# Reading an antibody interface with an XRE family regulator

Our target was an XRE family transcriptional regulator from Coriobacteriia, possibly one domain of it. Its site combined helical surface with neighbouring loops, and our binder was an antibody Fv.

Target sequence: MMNLRLRERREALGLNQKELAQKVGKSFRTIQSWEREESYPNAELVAALCEVFNTDPNDLLGWYEEHPEDRPAAPAGAEGELITCYRQSTEKRRSKILETARDQAELSQAQAETAGEERLEADQVRSA

Starting binder: VH: QVQLVQSGAEVKKPGASVKVSCKASGYTFTKGSINWVRQAPGQGLEWMGDIIPNNGKTQYDKKFQGRVTMTRDTSISTAYMELSRLRSDDTAVYYCARLYDDDESDIIDFVWGQGTTVTVSS VL: DIQMTQSPSFLSASVGDRVTITCRASQGIEKFLAWYQQKPEKAPKRLIYAASNLESGVPSRFSGSGSGTEFTLTISSLQPEDFATYYCQQLLILPLTFGQGTKLEIK

In silico complex, binder last:
């Protein structure tokens, strides 16, 4: 018996049923149907739900509950802490975290490009 | 093909109970819901409640809360509706209907049984 | 609860007439509306599903339109066999509710 725990997962992200419906391209009625176990999402919709919940199909479908040995090992150190914080955040706050991460990555990339251009100019002067 | 076959007509006295069966075929019984709708002579259609065969959960219209019980037996693909403390104004045709929300098409299927006449008279 | 109001409750028309029956929902139901025809001593027969889709085997003179709160069933050229009572039904949320019905008499 498939148990998706959709209500729990939806509420953990701070989403109401209409908001989840919009994210997967379905009606409010369909989300209620899934949560009542009146019907079940097809494979494409399972994938869409995984995108919304930022999880894999094994987690969504309850595979790891029956096979805990298959659960991926968590990253250690600062990367693991970042991932844990992200996963524990609501959808609104996850967006903020990702936006900040992208901004810092872009700044770091721009600095590396400037440093590389300066090094190439220095090398060209030396090679004369 | 979805088919719902209901039990035969019933004649009851006031104060008694009636239990109508609805045997499903042509689909996976645990998918969707079984709804019960009644129609008194010369009157409109009245939703009474539903049951989710997969988990047995029910929802009843408030008019019938306390007098109606909906159950199912998944081993024989059959749903039941029992109405207690019958009154003469419970005389009606009682329909079961299967509702299924097909997530691929956003179409809600709603297929009726043939109806069961229940007559309540002294 | 979503209340469904049909108009008219009673309609008398001649063979060949264009007939329109309306159904109003007390709140938006998107396209989750069905239309039924019911003849005496028979179960309701679905004519239209999802507001505008014609059921297989239903004559093309029947059509449905609308979304949200306002819906119509149209019979483009009334036939003698169309004598019946017509119901709308919303299927968005429980309790599932029906309009009170429109009894169509043919002169």
């Amino acid at each position: 018996m498939m148990n998706l725990r959709l209500r729990e997962r939806r509420e953990a992200l701070g989403l109401n049923q209409k908001e989840l419906a919009q994210k997967v391209g379905k009606s409010f009625r369909t989300i209620q149907s899934w949560e009542r176990e009146e019907s079940y999402p097809n494979a494409e919709l399972v994938a869409a739900l995984c995108e919304v919940f930022n999880t894999d199909p094994n987690d969504l479908l309850g595979w790891y509950e029956e096979h805990p040995e298959d659960r991926p090992a968590a990253p250690a150190g600062a990367e693991g802490e970042l991932i844990t914080c992200y996963r524990q955040s609501t959808e609104k706050r996850r967006s903020k975290i990702l936006e900040t991460a992208r901004d810092q990555a872009e700044l770091s990339q721009a600095q590396a490009e400037t440093a590389g251009e300066e090094r190439l100019e220095a090398d060209q002067v030396r090679s004369a | 093909q979805v088919q719902l076959v209901q039990s035969g007509a019933e004649v009851k006295k006031p104060g008694a109970s009636v239990k109508v069966s609805c045997k499903a075929s042509g689909y996976t019984f645990t998918k969707g819901s079984i709804n019960w709708v009644r129609q008194a002579p010369g009157q409109g259609l009245e939703w009474m409640g539903d049951i989710i065969p997969n988990n047995g959960k029910t929802q009843y219209d408030k008019k019938f809360q306390g007098r109606v019980t909906m159950t199912r037996d998944t081993s024989i693909s059959t749903a039941y509706m029992e109405l207690s403390r019958l009154r003469s104004d419970d005389t009606a045709v009682y329909y079961c209907a299967r509702l299924y929300d097909d997530d691929e098409s956003d179409i809600i299927d709603f297929v009726w049984g043939q109806g069961t006449t229940v007559t309540v008279s002294s | 609860d979503i209340q469904m109001t049909q108009s008219p409750s009673f309609l008398s028309a001649s063979v060949g007439d264009r007939v329109t029956i309306t159904c109003r929902a007390s709140q938006g139901i998107e396209k989750f509306l069905a239309w039924y025809q019911q003849k005496p001593e028979k179960a309701p027969k679905r004519l239209i599903y999802a507001a505008s889709n014609l059921e297989s085997g239903v004559p093309s003179r029947f059509s449905g339109s609308g979304s949200g709160t306002e819906f119509t069933l149209t019979i483009s050229s009334l036939q003698p066999e169309d004598f019946a009572t017509y119901y709308c039904q919303q299927l968005l949320i429980l309790p599932l509710t029906f309009g009170q019905g429109t009894k169509l008499e043919i002169k």

H: and L: mark the binder's heavy and light chains, and target residues have no prefix. Numbering is sequential along each chain, not by an antibody scheme. Both the structures and the binding changes were computed, not measured.

Let's get our bearings. At the start, CDR-H1 and CDR-H2 met the target's charged stretch of R36, E37 and E38. CDR-H3 reached K26, T30 and the region around N42, while the light chain met S27, F28 and R29. Each trial was compared with the best design so far, which we'll call the parent sequence.

## 1. H:G32K

Introduced into this binder, H:G32K was a predicted setback for binding. The CDR-H1 glycine had made a backbone-to-backbone hydrogen bond with E38, and with lysine the complex could not be placed reliably. Glycine, having no side chain, may have allowed that close approach.

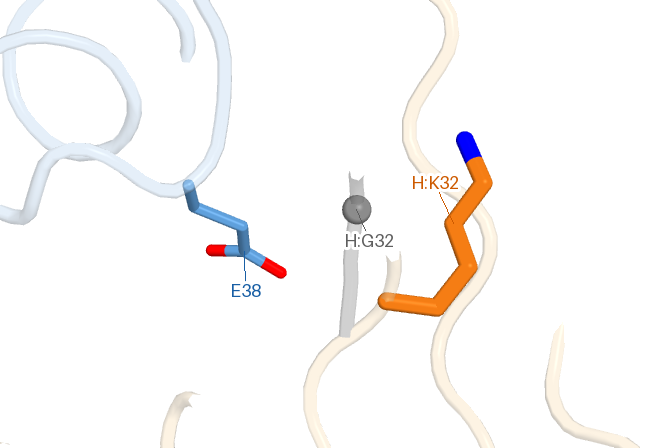
H:G32K beside E38, with the old residue gray, the new one orange and the target blue. Dashes in these pictures mark polar contacts in a single prediction; the description keeps to bonds found in a majority of the models.

## 2. H:I52W + H:L99Y

The likely effect of H:I52W + H:L99Y was weaker predicted binding. H:I52 had rested against R36 and E38, while H:L99 only grazed R29 and E38. No dependable binding arrangement emerged. Two large aromatics may have crowded this patch, though we cannot separate their effects.

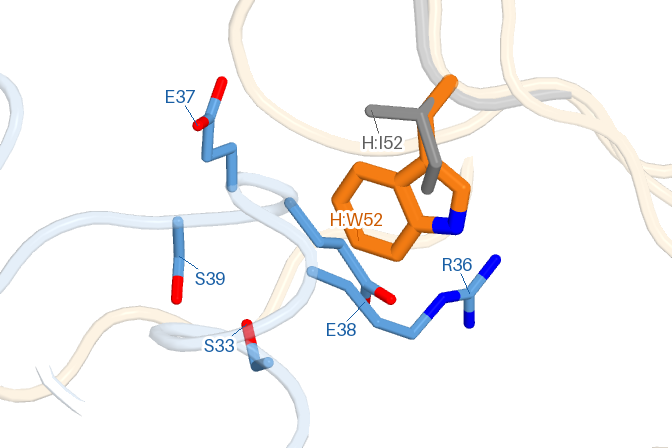
H:I52W, overlaid on the earlier design's pose, near R36, E37 and E38.

## 3. H:G32N

After H:G32N, the binder showed a loss in predicted affinity relative to the parent sequence. Where glycine had bonded to the E38 backbone, the geometry again became uncertain. Even a modest, uncharged side chain seemed too much here.

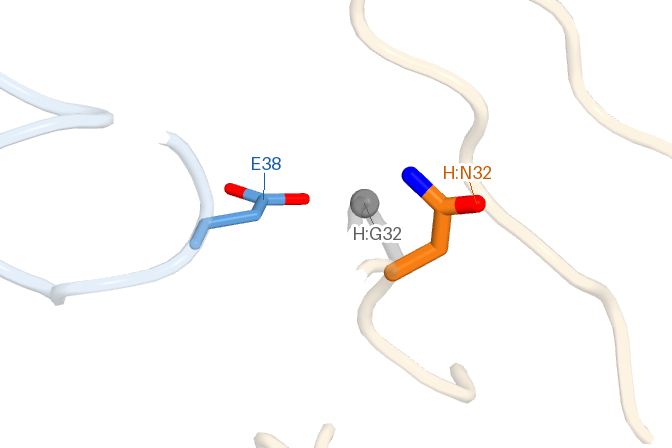
H:G32N beside target E38.

## 4. H:L99M

Against the target, H:L99M made for an essentially unchanged binder in the predictions. Methionine skimmed R29 and E38 just as leucine had, so one hydrophobic side chain apparently stood in for another. Leucine stayed.

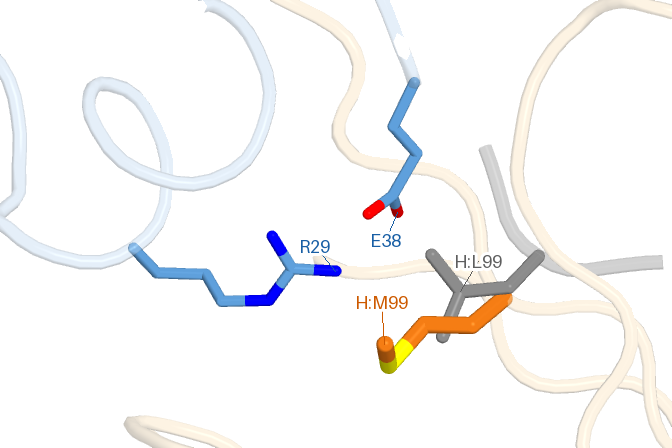
H:L99M near target R29 and E38.

## 5. L:L92H

L:L92H, within CDR-L3, had a neutral influence on predicted binding. Leucine had brushed R29 and Q32, whereas histidine leaned against F28. Elsewhere, hydrogen bonds shifted and the one from H:D101 to T30 disappeared, perhaps offsetting the ring contact. The change was not kept.

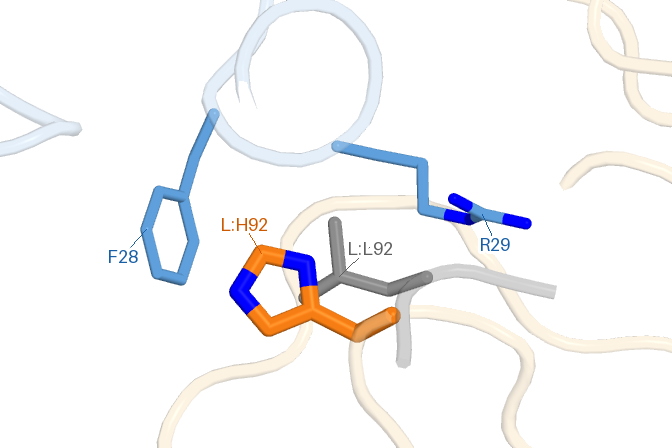
L:L92H beside target F28 and R29.

## 6. H:I52Q

Introduced into CDR-H2, H:I52Q was a setback for computed binding. Isoleucine's packing against R36 and E38 gave way to an uncertain placement. Remember that charged residues also have hydrocarbon stems, which may have suited a compact nonpolar partner better than glutamine.

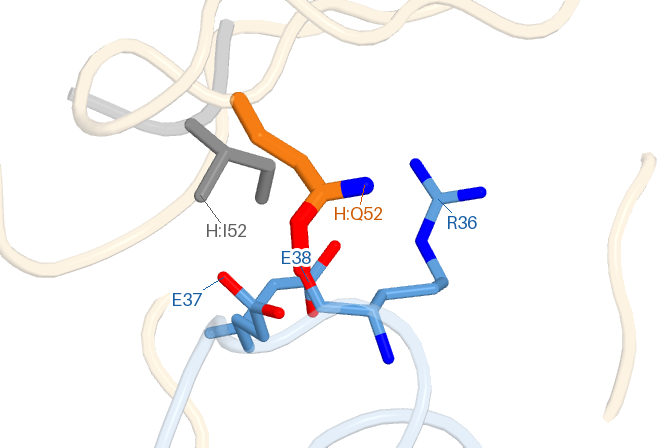
H:I52Q near target R36, E37 and E38.

## 7. H:D103M

The predicted effect of H:D103M was neither stronger nor weaker binding. Aspartate had contacted P41, N42 and L45 and hydrogen-bonded to the N42 backbone. Methionine lay against T30 and W34 instead, while its own backbone still bonded to K26. It looked like an even trade, and aspartate stayed.

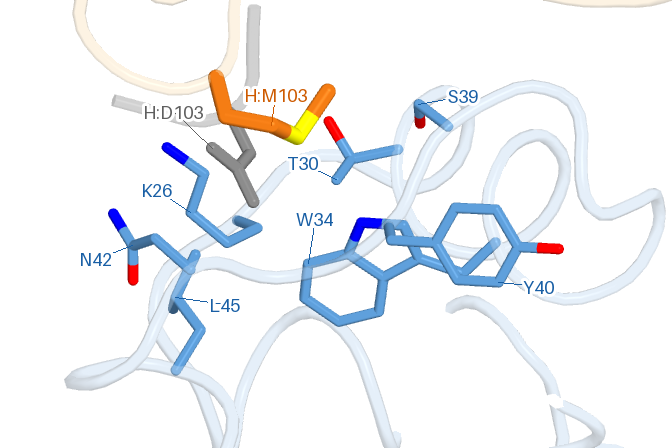
H:D103M among target K26, T30, W34, N42 and L45.

## 8. H:D101N

After H:D101N, the binder showed a gain in predicted affinity over the parent sequence. In CDR-H3, asparagine kept aspartate's hydrogen bond to T30 and added packing against R29. Nearby, H:E104 gained a hydrogen bond to N42, and H:D106 one to the S27 backbone. Removing a charge from this very acidic loop may have helped it settle. The change was carried forward.

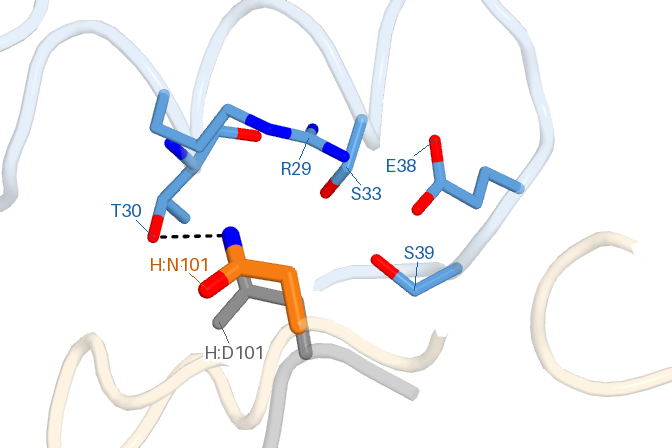
H:D101N near target R29, T30 and S33.

## 9. H:I52V

Against the target, H:I52V made for a better predicted binder. Valine kept isoleucine's contacts with R36 and E38, and elsewhere H:D103 gained a hydrogen bond to W34. Valine is also branched and nonpolar but one carbon smaller, which suggests an easier fit in a tight space. It joined the parent sequence.

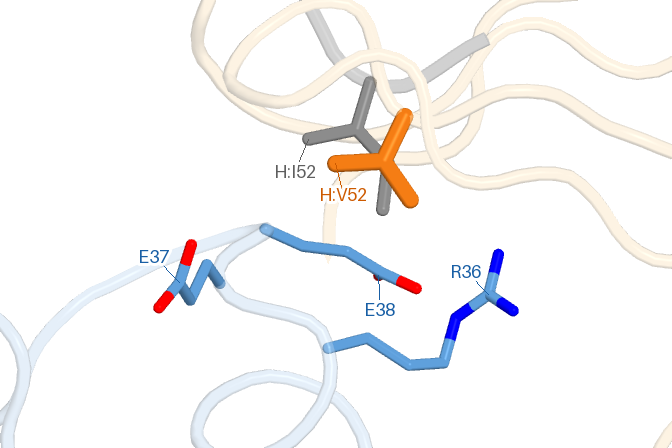
H:I52V beside target R36, E37 and E38.

## 10. H:G32Y

H:G32Y, within CDR-H1, strongly disfavored predicted binding. Glycine had supplied the backbone bond to E38, and tyrosine yielded no trustworthy complex. Charged, polar and aromatic replacements had now all lost ground, pointing to a need for glycine's size or backbone freedom.

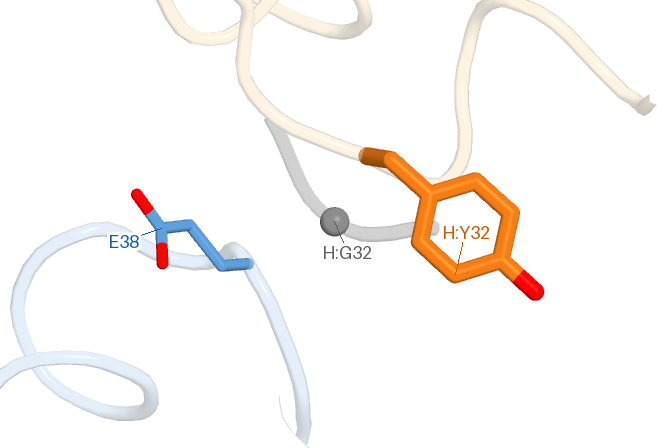
H:G32Y beside target E38.

## 11. H:D50E

Introduced into CDR-H2, H:D50E was a large setback for predicted binding. Notice that both acids formed a salt bridge with R36 and sat near the like-charged E38. Farther off, H:N101 lost its R29 packing and H:D106 its bond to the S27 backbone. The extra carbon may have displaced the binder, but the contacts did not fully explain so large a drop.

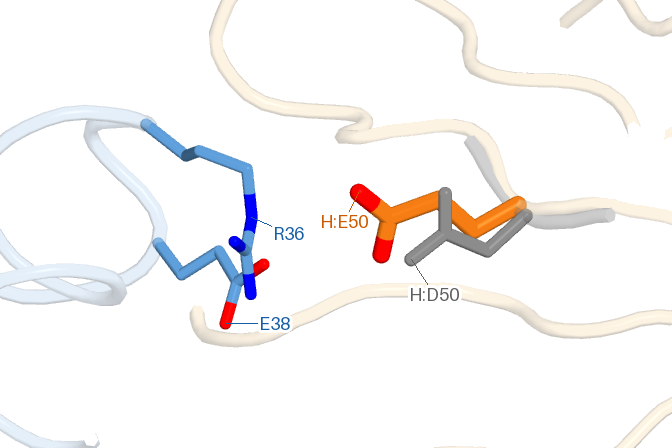
H:D50E near target R36 and E38.

## 12. H:D103V + L:L92Y

The expected effect of H:D103V + L:L92Y was stronger binding. Valine gave up aspartate's contacts with T30 and W34 but kept its own backbone's bond to K26. Tyrosine lay against F28, as leucine by now did, and added a hydrogen bond from its backbone to Q32. An aromatic partner may have suited F28, but neither change was tested alone. Both were carried forward.

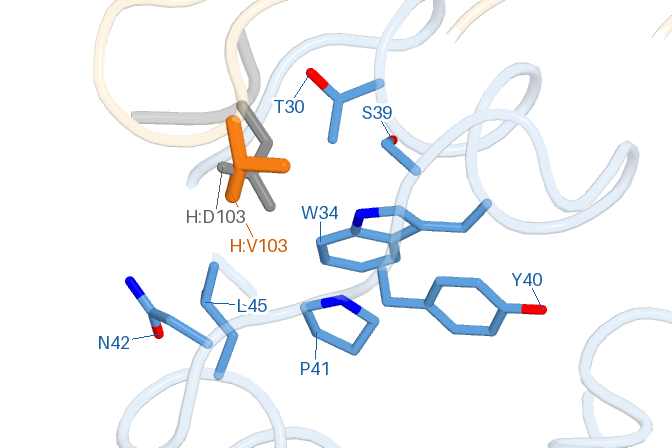
H:D103V among target T30, W34, N42 and L45.

## 13. H:V103L + H:D106H

After H:V103L + H:D106H, the binder showed a large loss in modelled affinity. Leucine reached W34, but the backbone bonds to K26 from this position and H:E104 vanished. Histidine packed and hydrogen-bonded with K26, giving up aspartate's hydrogen bonds to S27 and T30. Disrupting this polar network was plausibly the cost, though either change could have been responsible.

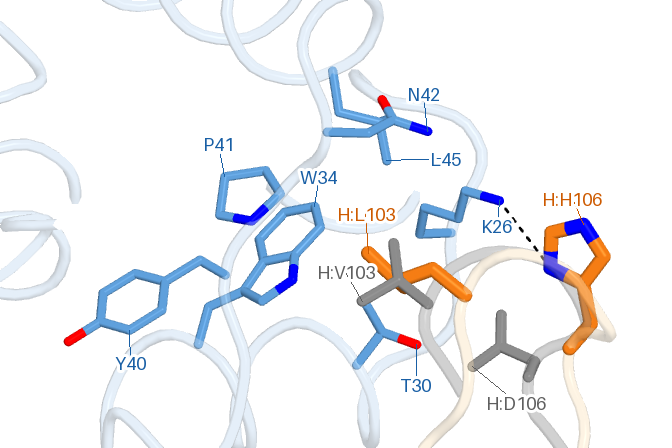
H:V103L + H:D106H near target K26, T30 and W34.

## 14. H:K57R + L:Y92H

Against the target, H:K57R + L:Y92H made for a worse predicted binder. Lysine had hardly reached E35 and R36, whereas arginine brought its positive charge close to R36. Histidine kept tyrosine's F28 contact but lost the bond to Q32. Repulsion, the missing bond, or both could explain the decline.

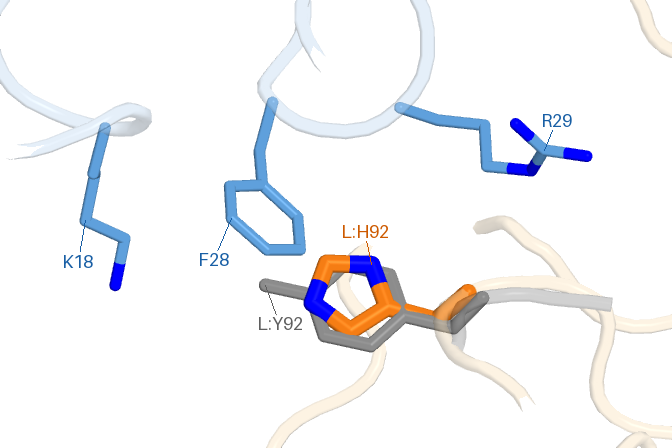
L:Y92H near target K18, F28 and R29.

## 15. H:V52Q

H:V52Q, within CDR-H2, strongly disfavored computed binding. Glutamine still touched R36 and E38, but H:N54 and H:N55 lost their hydrogen bonds to the backbones of E37 and R36, respectively. A new bond from H:Q59 to R36 evidently did not compensate. The longer side chain may have pushed its neighbours out of position.

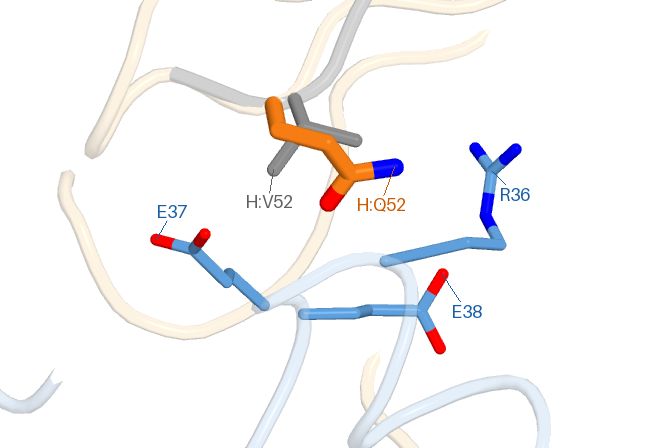
H:V52Q beside target R36, E37 and E38.

## 16. H:K31R

Introduced into CDR-H1, H:K31R was a neutral change for predicted binding. Both positive side chains made only glancing contact with E38, so there was probably little to gain or lose. Lysine stayed.

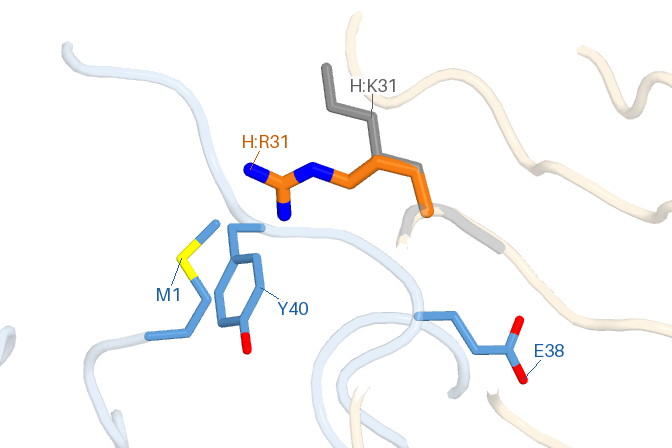
H:K31R near target M1, E38 and Y40.

## 17. H:S33Y

The predicted effect of H:S33Y was much weaker binding. Serine had scarcely touched E38, yet tyrosine left the complex without a convincing arrangement. A position that makes little contact may still have no room for a ring.

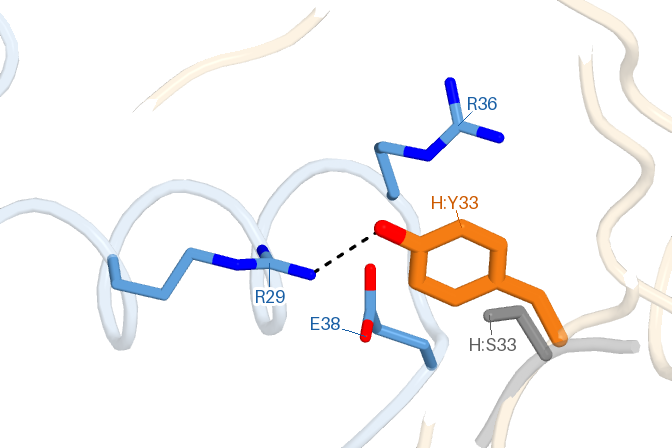
H:S33Y near target R29, R36 and E38.

## What this target wants

The best design came from trial 12 and carried H:I52V + H:D101N + H:D103V + L:L92Y. Its predicted binding was far better than the start's, with moderate confidence in the modelled interface.

Final binder: VH: QVQLVQSGAEVKKPGASVKVSCKASGYTFTKGSINWVRQAPGQGLEWMGDIVPNNGKTQYDKKFQGRVTMTRDTSISTAYMELSRLRSDDTAVYYCARLYNDVESDIIDFVWGQGTTVTVSS VL: DIQMTQSPSFLSASVGDRVTITCRASQGIEKFLAWYQQKPEKAPKRLIYAASNLESGVPSRFSGSGSGTEFTLTISSLQPEDFATYYCQQLYILPLTFGQGTKLEIK

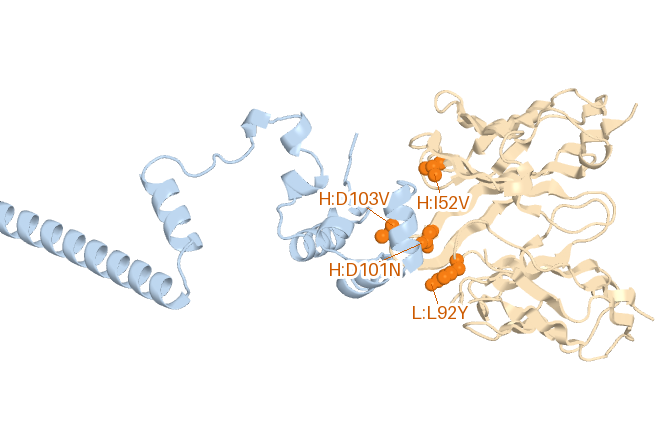
The whole final complex, with the target pale blue, the binder pale orange and side chains that differ from the start as orange spheres.

So what did the predictions favor? Around R36 to E38, they favored compact residues: H:G32 for backbone pairing, a small H:S33, the short acid H:D50 for the salt bridge, and nonpolar H:V52 for packing. Beside them, H:N54 and H:N55 hydrogen-bonded to the target's backbone.

From K26 to Q32, they favored a neutral amide at H:N101, in a polar network with H:D106 and the backbones of H:V103 and H:E104. The light chain supplied aromatic and hydrophobic packing, with L:F32 on S27 and R29, and L:Y92 and L:I93 on F28. The evidence supported H:V103 and L:Y92 only as a pair.

The predictions argued against replacing H:G32, putting a ring at H:S33, lengthening H:D50 or placing a long polar side chain at H:V52. Less directly, the paired changes cautioned against disturbing the CDR-H3 hydrogen bonds or bringing positive charge close to R36.